Mutating a minibinder against a THAP-type domain-containing protein

The target is a THAP-type domain-containing protein from Endopterygota: MVGCSAYGCKNRSEQGFLMKVFPRDPERRKQWIAKVRRDDWTPTNKSNLCEIHFEPEMWEKTRQDGTRKLKCNAVPTIFSFIQAKPKREPPT

The starting minibinder: SGFYERLMDLANDIFDEVDAIKAKKGGKKPSDKELDKIARKAVRKHLKGLKNLKAAEKDAAKAVRGYFNSPKYNADPDDLADVVKEAVKKYQ

Computed backbone of the complex, before any changes:
């Protein structure tokens, strides 16, 4: 049972979300760390991101049990802090 | 709680042990004997519910050795989990 490492994400494996560990490859690991954008944080080897943070094209074919692999170059790009929000109006 | 989650936990433990041995040996990969020991330990820890656990350990160890000795070996726990899943499929 593991939880998602993305800031503000409460998704956990016991809720049915597919979880993906951070890459062991140093270059890919740096890419994921950069995308997650958490200050003073480094993933452990048990750190995970849930499936919602990856665009559909980052995935290989879904297995018959409903699990799926990320492509070897997959990076997470879907985070709440990236979604555009209306710019607050200047103070009056 | 699911079998996939246990396979992922197994794969992560195997990578952790492999990485620890590489660190001790100045980057050299583990021997076949070391890989066998690591694989069997991980199966006993994470896959206790398999039928004929000793045979499952043997088949998983063979698959793990094949994985880490492959010239196209990818440092991805999801790939290792798939390899072990196929090796122990008949013991489910």
């Amino acid at each position: 049972m593991v939880g998602c490492s993305a800031y503000g994400c409460k998704n956990r494996s016991e809720q049915g979300f597919l979880m993906k560990v951070f890459p062991r490859d140093p270059e890919r690991r740096k890419q994921w760390i950069a995308k997650v954008r958490r200050d003073d944080w480094t993933p452990t080897n048990k750190s995970n991101l849930c499936e919602i943070h990856f665009e559909p094209e980052m995935w290989e074919k879904t297995r018959q049990d409903g699990t799926r692999k990320l492509k070897c170059n997959a990076v997470p790009t879907i985070f709440s802090f990236i979604q555009a929000k209306p710019k607050r109006e200047p103070p009056t | 709680s699911g079998f996939y989650e246990r396979l992922m936990d197994l794969a992560n433990d195997i990578f952790d042990e492999v990485d620890a041995i590489k660190a001790k040996k100045g980057g050299k990969k583990p021997s076949d004997k070391e890989l066998d020991k690591i694989a069997r330990k991980a199966v006993r820890k994470h896959l206790k519910g398999l039928k004929n656990l000793k045979a499952a350990e043997k088949d998983a160890a063979k698959a793990v050795r094949g994985y880490f000795n492959s010239p196209k070996y990818n440092a991805d726990p999801d790939d290792l989990a798939d390899v072990v899943k196929e090796a122990v499929k008949k013991y489910q």

Every structure and binding effect here comes from computation, and none from measurement.

Problem: With aspartate in place of both Tyr4 and Glu5, phenylalanine in place of Pro77 and asparagine in place of Asp78, does the binder's predicted affinity go down?

Solution: Yes, sharply, and no reliable pose emerges. In the binder's first helix, Tyr4 hydrogen-bonds to target Lys20, while Glu5 only grazes the surface. In its fourth helix, Pro77 rests on target Val21 and Arg24, and Asp78 pairs with target Lys20 and Arg63. Phenylalanine may crowd its site, but the four effects cannot be separated.

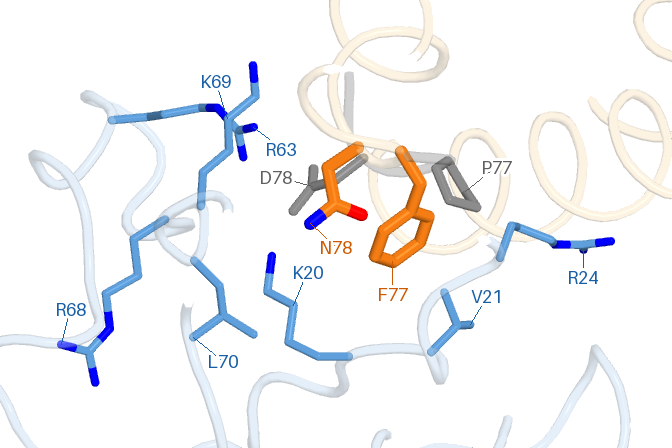
Phe77 and Asn78 overlaid on the starting pose near target Lys20, Val21, Arg24 and Arg63, with old side chains gray, new ones orange and target residues blue. Each close-up shows one of several predicted models, with close polar atoms joined by dashes; the text follows the consensus of the predictions, so the two can differ.

Problem: Would serine in place of Gly2, glutamate in place of both Met8 and Ala75, and alanine in place of Asp78 be a gain or a loss?

Solution: A large predicted gain, making this the running best. The pose shifts. Met8, in the first helix, had no steady partner, whereas Glu8 takes over Asp78's salt bridges to target Lys20 and Arg63. Ala78 still touches target Lys69 and adds a backbone hydrogen bond to that same arginine. In the loops, Ser2 newly hydrogen-bonds to target Asp65, and Glu75 settles against target Arg24, which Pro77 leaves. Relocating the negative charge plausibly helps, though no mutation is tested alone.

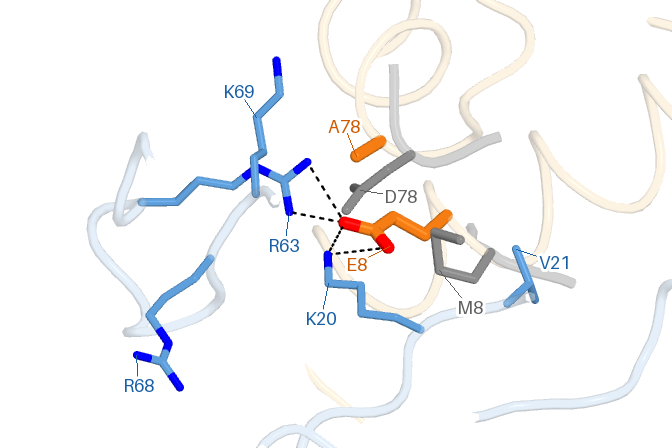
Ala78 and Glu8 with target Lys20, Arg63 and Lys69.

Problem: Assess the variant with alanine in place of Glu5, isoleucine in place of Glu8 and glutamate in place of Asp82.

Solution: It is predicted to lose much affinity, and its placement is uncertain. Glu5 lies against target Thr67, and Asp82, in the fourth helix, pairs with target Arg63 and Lys69. Glutamate preserves that charge, but isoleucine cannot make Glu8's salt bridges, a plausible cost.

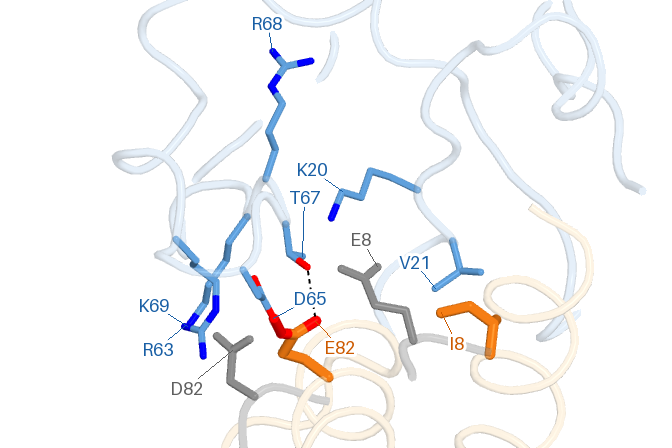
Glu82 and Ile8 with target Lys20, Arg63 and Lys69.

Problem: After putting glutamate in place of Asp13, tyrosine in place of Asp16 and leucine in place of Ala78, does modelled binding weaken?

Solution: Yes, greatly in the prediction, with no dependable pose. Along the first helix, Asp13 pairs with target Lys46, and Asp16 links target Arg24, Asn45 and Lys46. Tyrosine removes an acid from between positive groups, and leucine may be too bulky beside target Lys69.

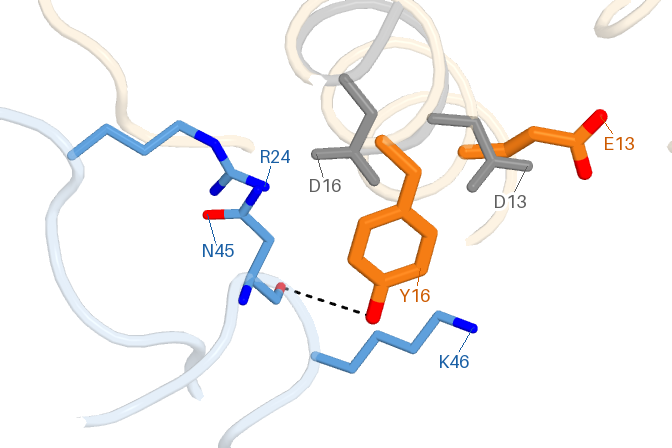
Tyr16 and Glu13 with target Arg24, Asn45 and Lys46.

Problem: Would asparagine in place of Ser2, tryptophan in place of Tyr4, aspartate in place of Asn12 and lysine in place of Phe15 help or hurt?

Solution: They are predicted to hurt badly, leaving the docking unresolved. Ser2 and Tyr4 both meet target Asp65. Further along the first helix, Asn12 hydrogen-bonds to target Arg24 and the backbone of target Asn45, while Phe15 lies against the arginine. Aspartate lacks asparagine's hydrogen-bond donor, and lysine could repel the arginine.

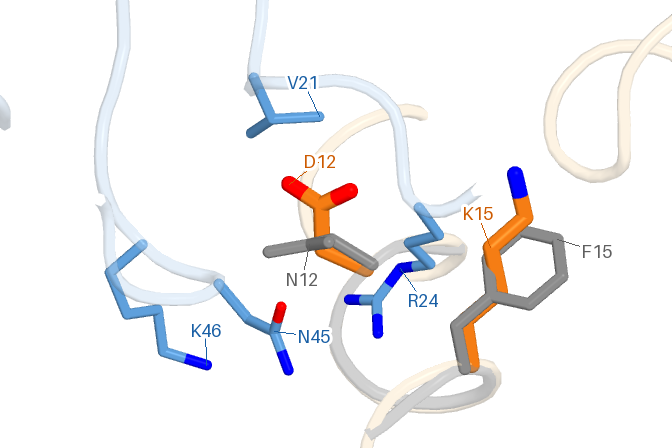
Asp12 and Lys15 overlaid on the earlier pose near target Arg24 and Asn45.

Problem: Judge whether arginine in place of Lys58, valine in place of Pro77 and alanine in place of Lys85 are likely to raise or lower the predicted affinity.

Solution: They are expected to raise it, and this becomes the running best. Pro77 touched only target Val21, while Val77 also reaches target Arg24, suggesting that a compact hydrophobic side chain fits here. Positions 58 and 85, in the third and fourth helices, have no steady contact before or after. Elsewhere, Phe3 and Tyr4 gain backbone hydrogen bonds to target Asp65 and Glu5 reaches target Leu18, although Asn12 loses its backbone bond to target Arg24. Valine is the most visible explanation, but is not isolated.

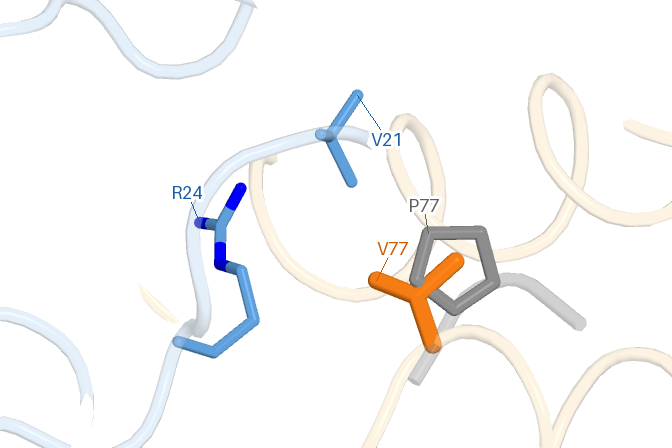
Val77 with target Val21 and Arg24.

Problem: With asparagine in place of Ser2, tryptophan in place of Tyr4, aspartate in place of Glu8 and methionine in place of Ala81, does computed binding drop?

Solution: Yes, predicted binding drops steeply, and no convincing pose forms. Aspartate keeps Glu8's charge but may be too short for target Lys20 and Arg63. The other mutations enlarge side chains near target Asp65 and Arg63, the latter only brushed by Ala81 of the fourth helix.

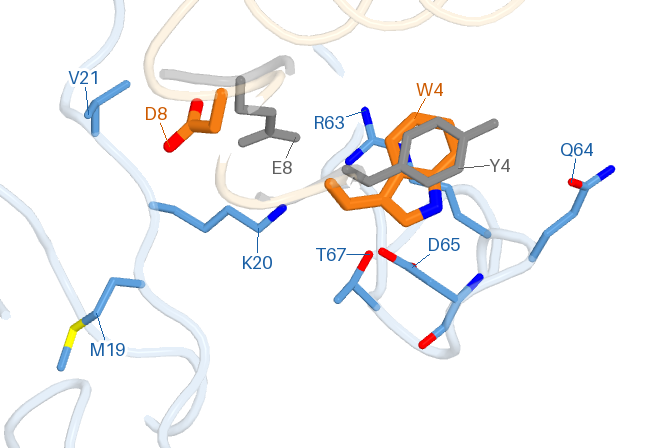
Trp4 and Asp8 overlaid on the earlier pose near target Lys20, Arg63 and Asp65.

Problem: Would histidine in place of Asn12, glutamate in place of Asp16 and isoleucine in place of Ala78 be a gain or a loss?

Solution: A large computed loss, without a trustworthy pose. Asn12 and Asp16 both bond to target Arg24 and Asn45, an arrangement that larger side chains may distort. Isoleucine also adds bulk where Ala78's backbone meets target Arg63.

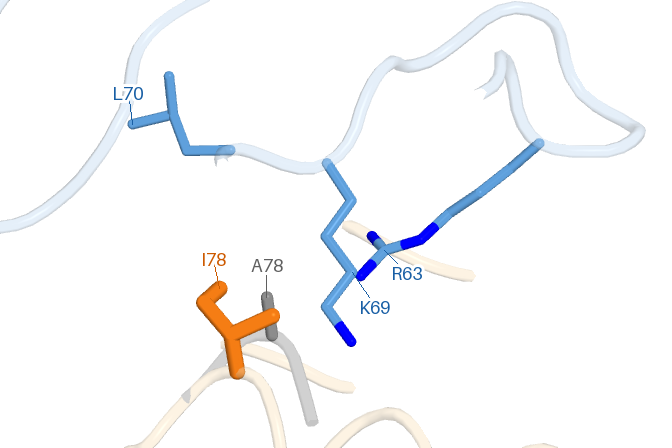
Ile78 with target Arg63, Lys69 and Leu70.

Problem: Assess the variant with phenylalanine in place of Tyr4, proline in place of Glu5 and tyrosine in place of Asp19.

Solution: Affinity is expected to fall far, and the pose is uncertain. Phenylalanine keeps the ring that lies against target Arg63 and Asp65, but proline could disturb the first helix where Glu5 touches target Leu18 and Thr67. Further along, tyrosine cannot make Asp19's salt bridge to target Arg24.

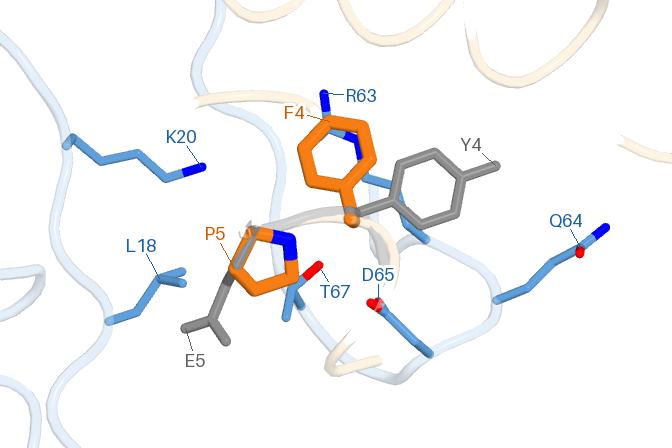
Phe4 and Pro5 overlaid on the earlier pose near target Leu18, Arg63, Asp65 and Thr67.

Problem: Does predicted binding go down with arginine in place of Glu8, aspartate in place of Asn74 and leucine in place of Glu75?

Solution: Yes, far down in the model, which finds no firm pose. Arg8 brings positive charge toward target Lys20 and Arg63, probably trading attraction for repulsion. In the binder's loop, Asn74 touches target Cys72 and Glu75 sits near target Asp25. Any relief from removing that like-charge pairing is not enough.

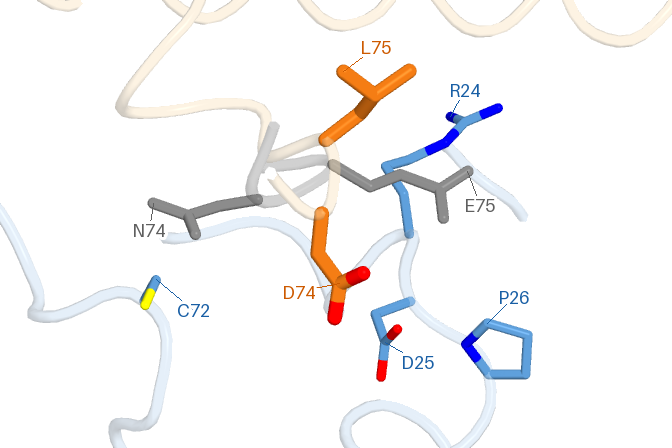
Asp74 and Leu75 overlaid on the earlier pose near target Arg24, Asp25 and Cys72.

Problem: Would tryptophan in place of Tyr4, lysine in place of both Glu5 and Glu75, and aspartate in place of Ala78 help or hurt?

Solution: They hurt predicted binding greatly, although a pose survives. Trp4 still lies against target Arg63 and Asp65, Lys75 touches target Arg24 and Asp25, and Asp78 pairs with target Lys20. However, Lys5 loses target Leu18 and Thr67, and the backbone bonds at binder positions 3, 4 and 78 disappear. Those lost contacts may outweigh the new salt bridge.

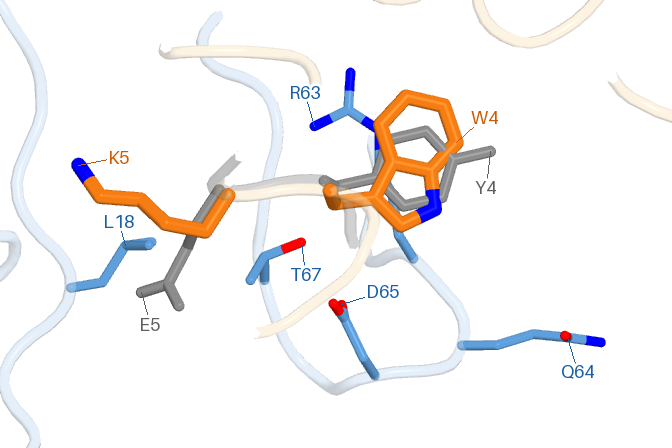
Trp4 and Lys5 with target Leu18, Arg63, Asp65 and Thr67.

Problem: Judge the variant with glutamine in place of Glu5, serine in place of Glu8 and serine in place of Asp79.

Solution: It is expected to lose much affinity, and cannot be placed reliably. Three acids become neutral opposite a largely positive surface. Glu8's salt bridges are no longer possible, nor is the one from Asp79, in the fourth helix, to target Lys69.

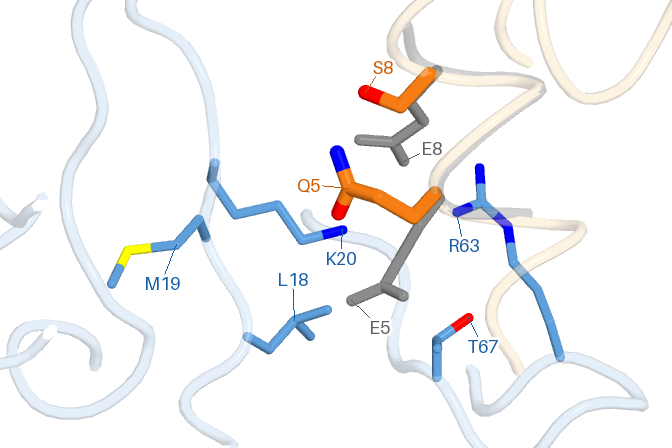
Ser8 and Gln5 overlaid on the earlier pose near target Leu18, Lys20, Arg63 and Thr67.

Problem: With isoleucine in place of Ser2, methionine in place of Glu8, serine in place of Asp13 and glutamine in place of Glu75, does modelled binding weaken?

Solution: Yes, the predicted weakening is large and the docking unclear. Isoleucine lacks the hydroxyl that Ser2 offers target Asp65. Neutralizing Glu8 and Asp13 forfeits pairing with target Lys20, Arg63 and Lys46, which probably matters more than the mild change beside target Arg24.

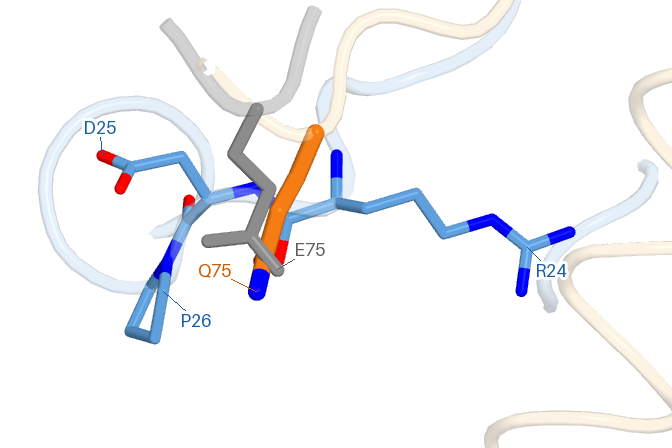
Gln75 with target Arg24, Asp25 and Pro26.

Problem: Would isoleucine in place of Phe3, arginine in place of Glu8 and valine in place of Glu75 be a gain or a loss?

Solution: A heavy predicted loss, with no settled pose. Phe3, in the first helix, bonds to target Asp65 through its backbone, which isoleucine could also do. Valine shortens the side chain against target Arg24, but the charge reversal at binder position 8 seems the likelier cause.

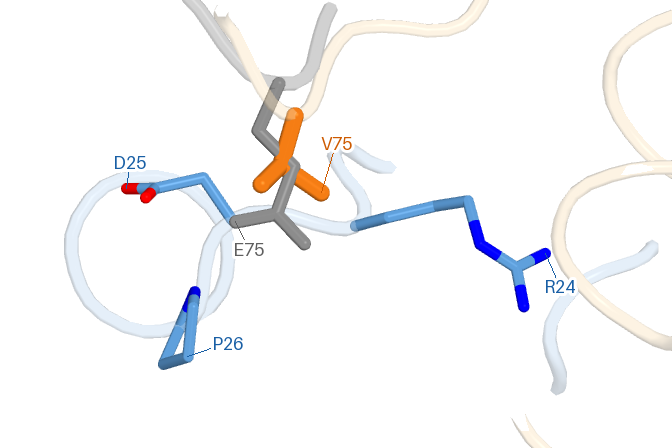
Val75 with target Arg24, Asp25 and Pro26.

Problem: Assess the variant with aspartate in place of Glu8, alanine in place of Glu75 and tyrosine in place of Asp79.

Solution: Predicted affinity falls a long way, and the pose is unreliable. Tyrosine removes Asp79's like-charge pairing with target Glu60, but also its salt bridge to target Lys69. Alanine offers target Arg24 less surface, and Asp8 may again lack reach.

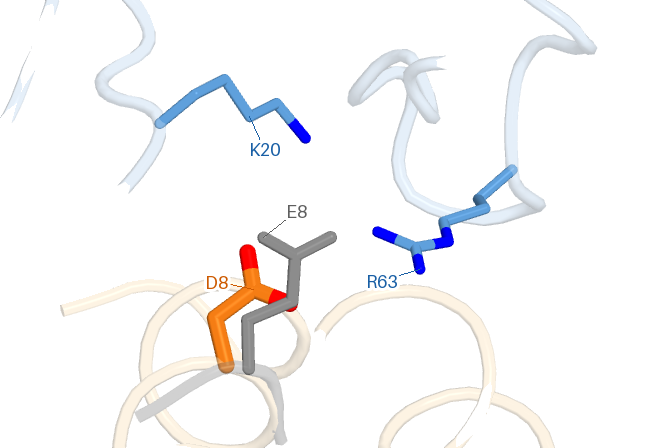
Asp8 overlaid on the earlier pose near target Lys20 and Arg63.

Problem: After putting arginine in place of Ser2, leucine in place of Tyr4, proline in place of Ala78 and isoleucine in place of Asp82, does computed binding drop?

Solution: Yes, severely by prediction, and no credible pose remains. Asp82 pairs with target Lys61, Arg63 and Lys69, a positive cluster that isoleucine cannot satisfy. Proline constrains the backbone that bonds to target Arg63, and the other mutations reshape the contact with target Asp65.

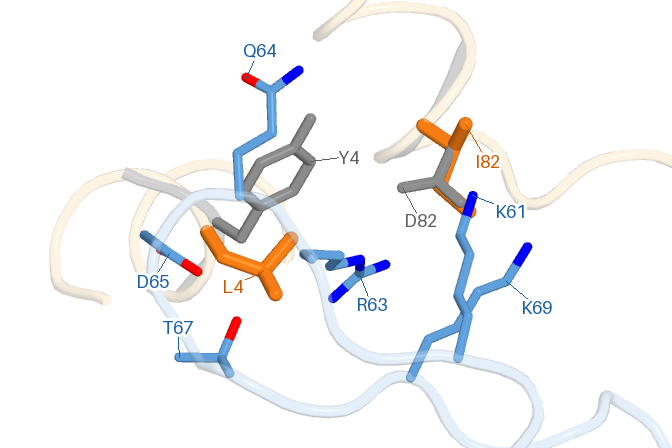
Leu4 and Ile82 overlaid on the earlier pose near target Lys61, Arg63, Asp65 and Lys69.

Problem: Would glycine in place of Ser2, methionine in place of Glu8, threonine in place of His46 and aspartate in place of Ala78 help or hurt?

Solution: They are computed to hurt considerably, though a pose holds. Three mutations restore starting residues. Asp78 regains its salt bridges to target Lys20 and Arg63, but Met8 only skims those residues and Gly2 loses the hydrogen bond to target Asp65. Glu5 gains a backbone bond there while leaving target Leu18. Position 46, in the binder's second helix, has no steady contact either way. This suggests the acid serves better at position 8 than at 78, although the other mutations blur the comparison.

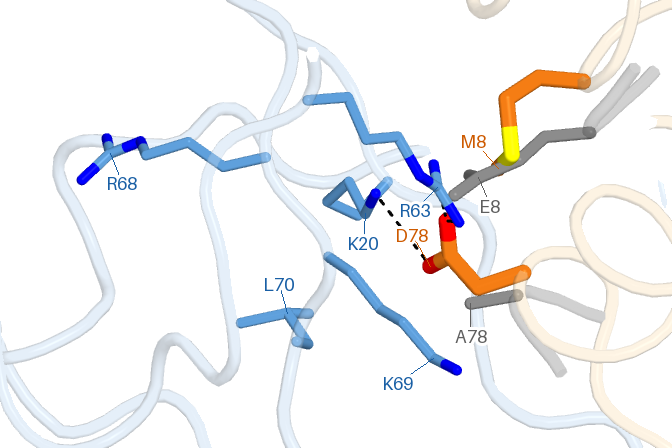
Asp78 and Met8 with target Lys20, Arg63 and Lys69.

The overall best is the sixth variant, carrying Ser2, Glu8, Arg58, Glu75, Val77, Ala78 and Ala85. It is predicted to bind far better than the start, with a confidently modelled interface.

Its sequence: SSFYERLEDLANDIFDEVDAIKAKKGGKKPSDKELDKIARKAVRKHLKGLKNLKAAERDAAKAVRGYFNSPKYNEDVADLADVVAEAVKKYQ

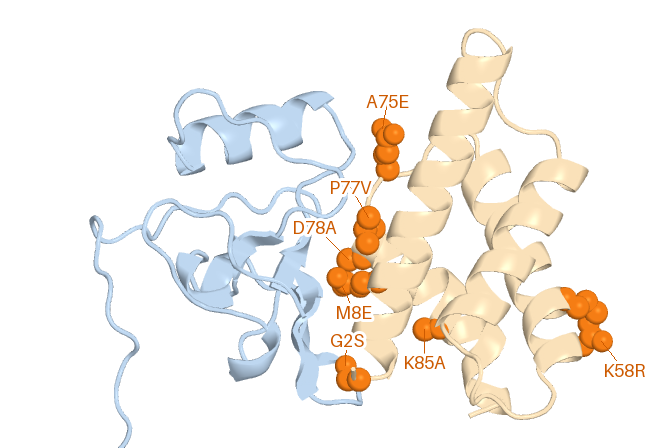
The final complex, with the target pale blue, the binder pale orange and side chains that differ from the start as orange spheres.

The predictions favor a binder that answers this target's positive patches with well-placed acids. Glu8 faces target Lys20 and Arg63. Asp13, Asp16 and Asp19 cover target Lys46 and Arg24, while Asp79 and Asp82 meet target Lys69, the latter also reaching target Lys61 and Arg63.

Around those charges, the predictions favor a small hydrogen-bonding residue at binder position 2, tyrosine at 4, glutamate at 5 and 75, an amide at 12, an aromatic ring at 15, a compact hydrophobic residue at 77 and alanine at 78. They argue against neutralizing, shortening or reversing Glu8, replacing interface acids with hydrophobic residues, and adding bulk at 78. Because every variant combines mutations, each of these preferences remains an inference.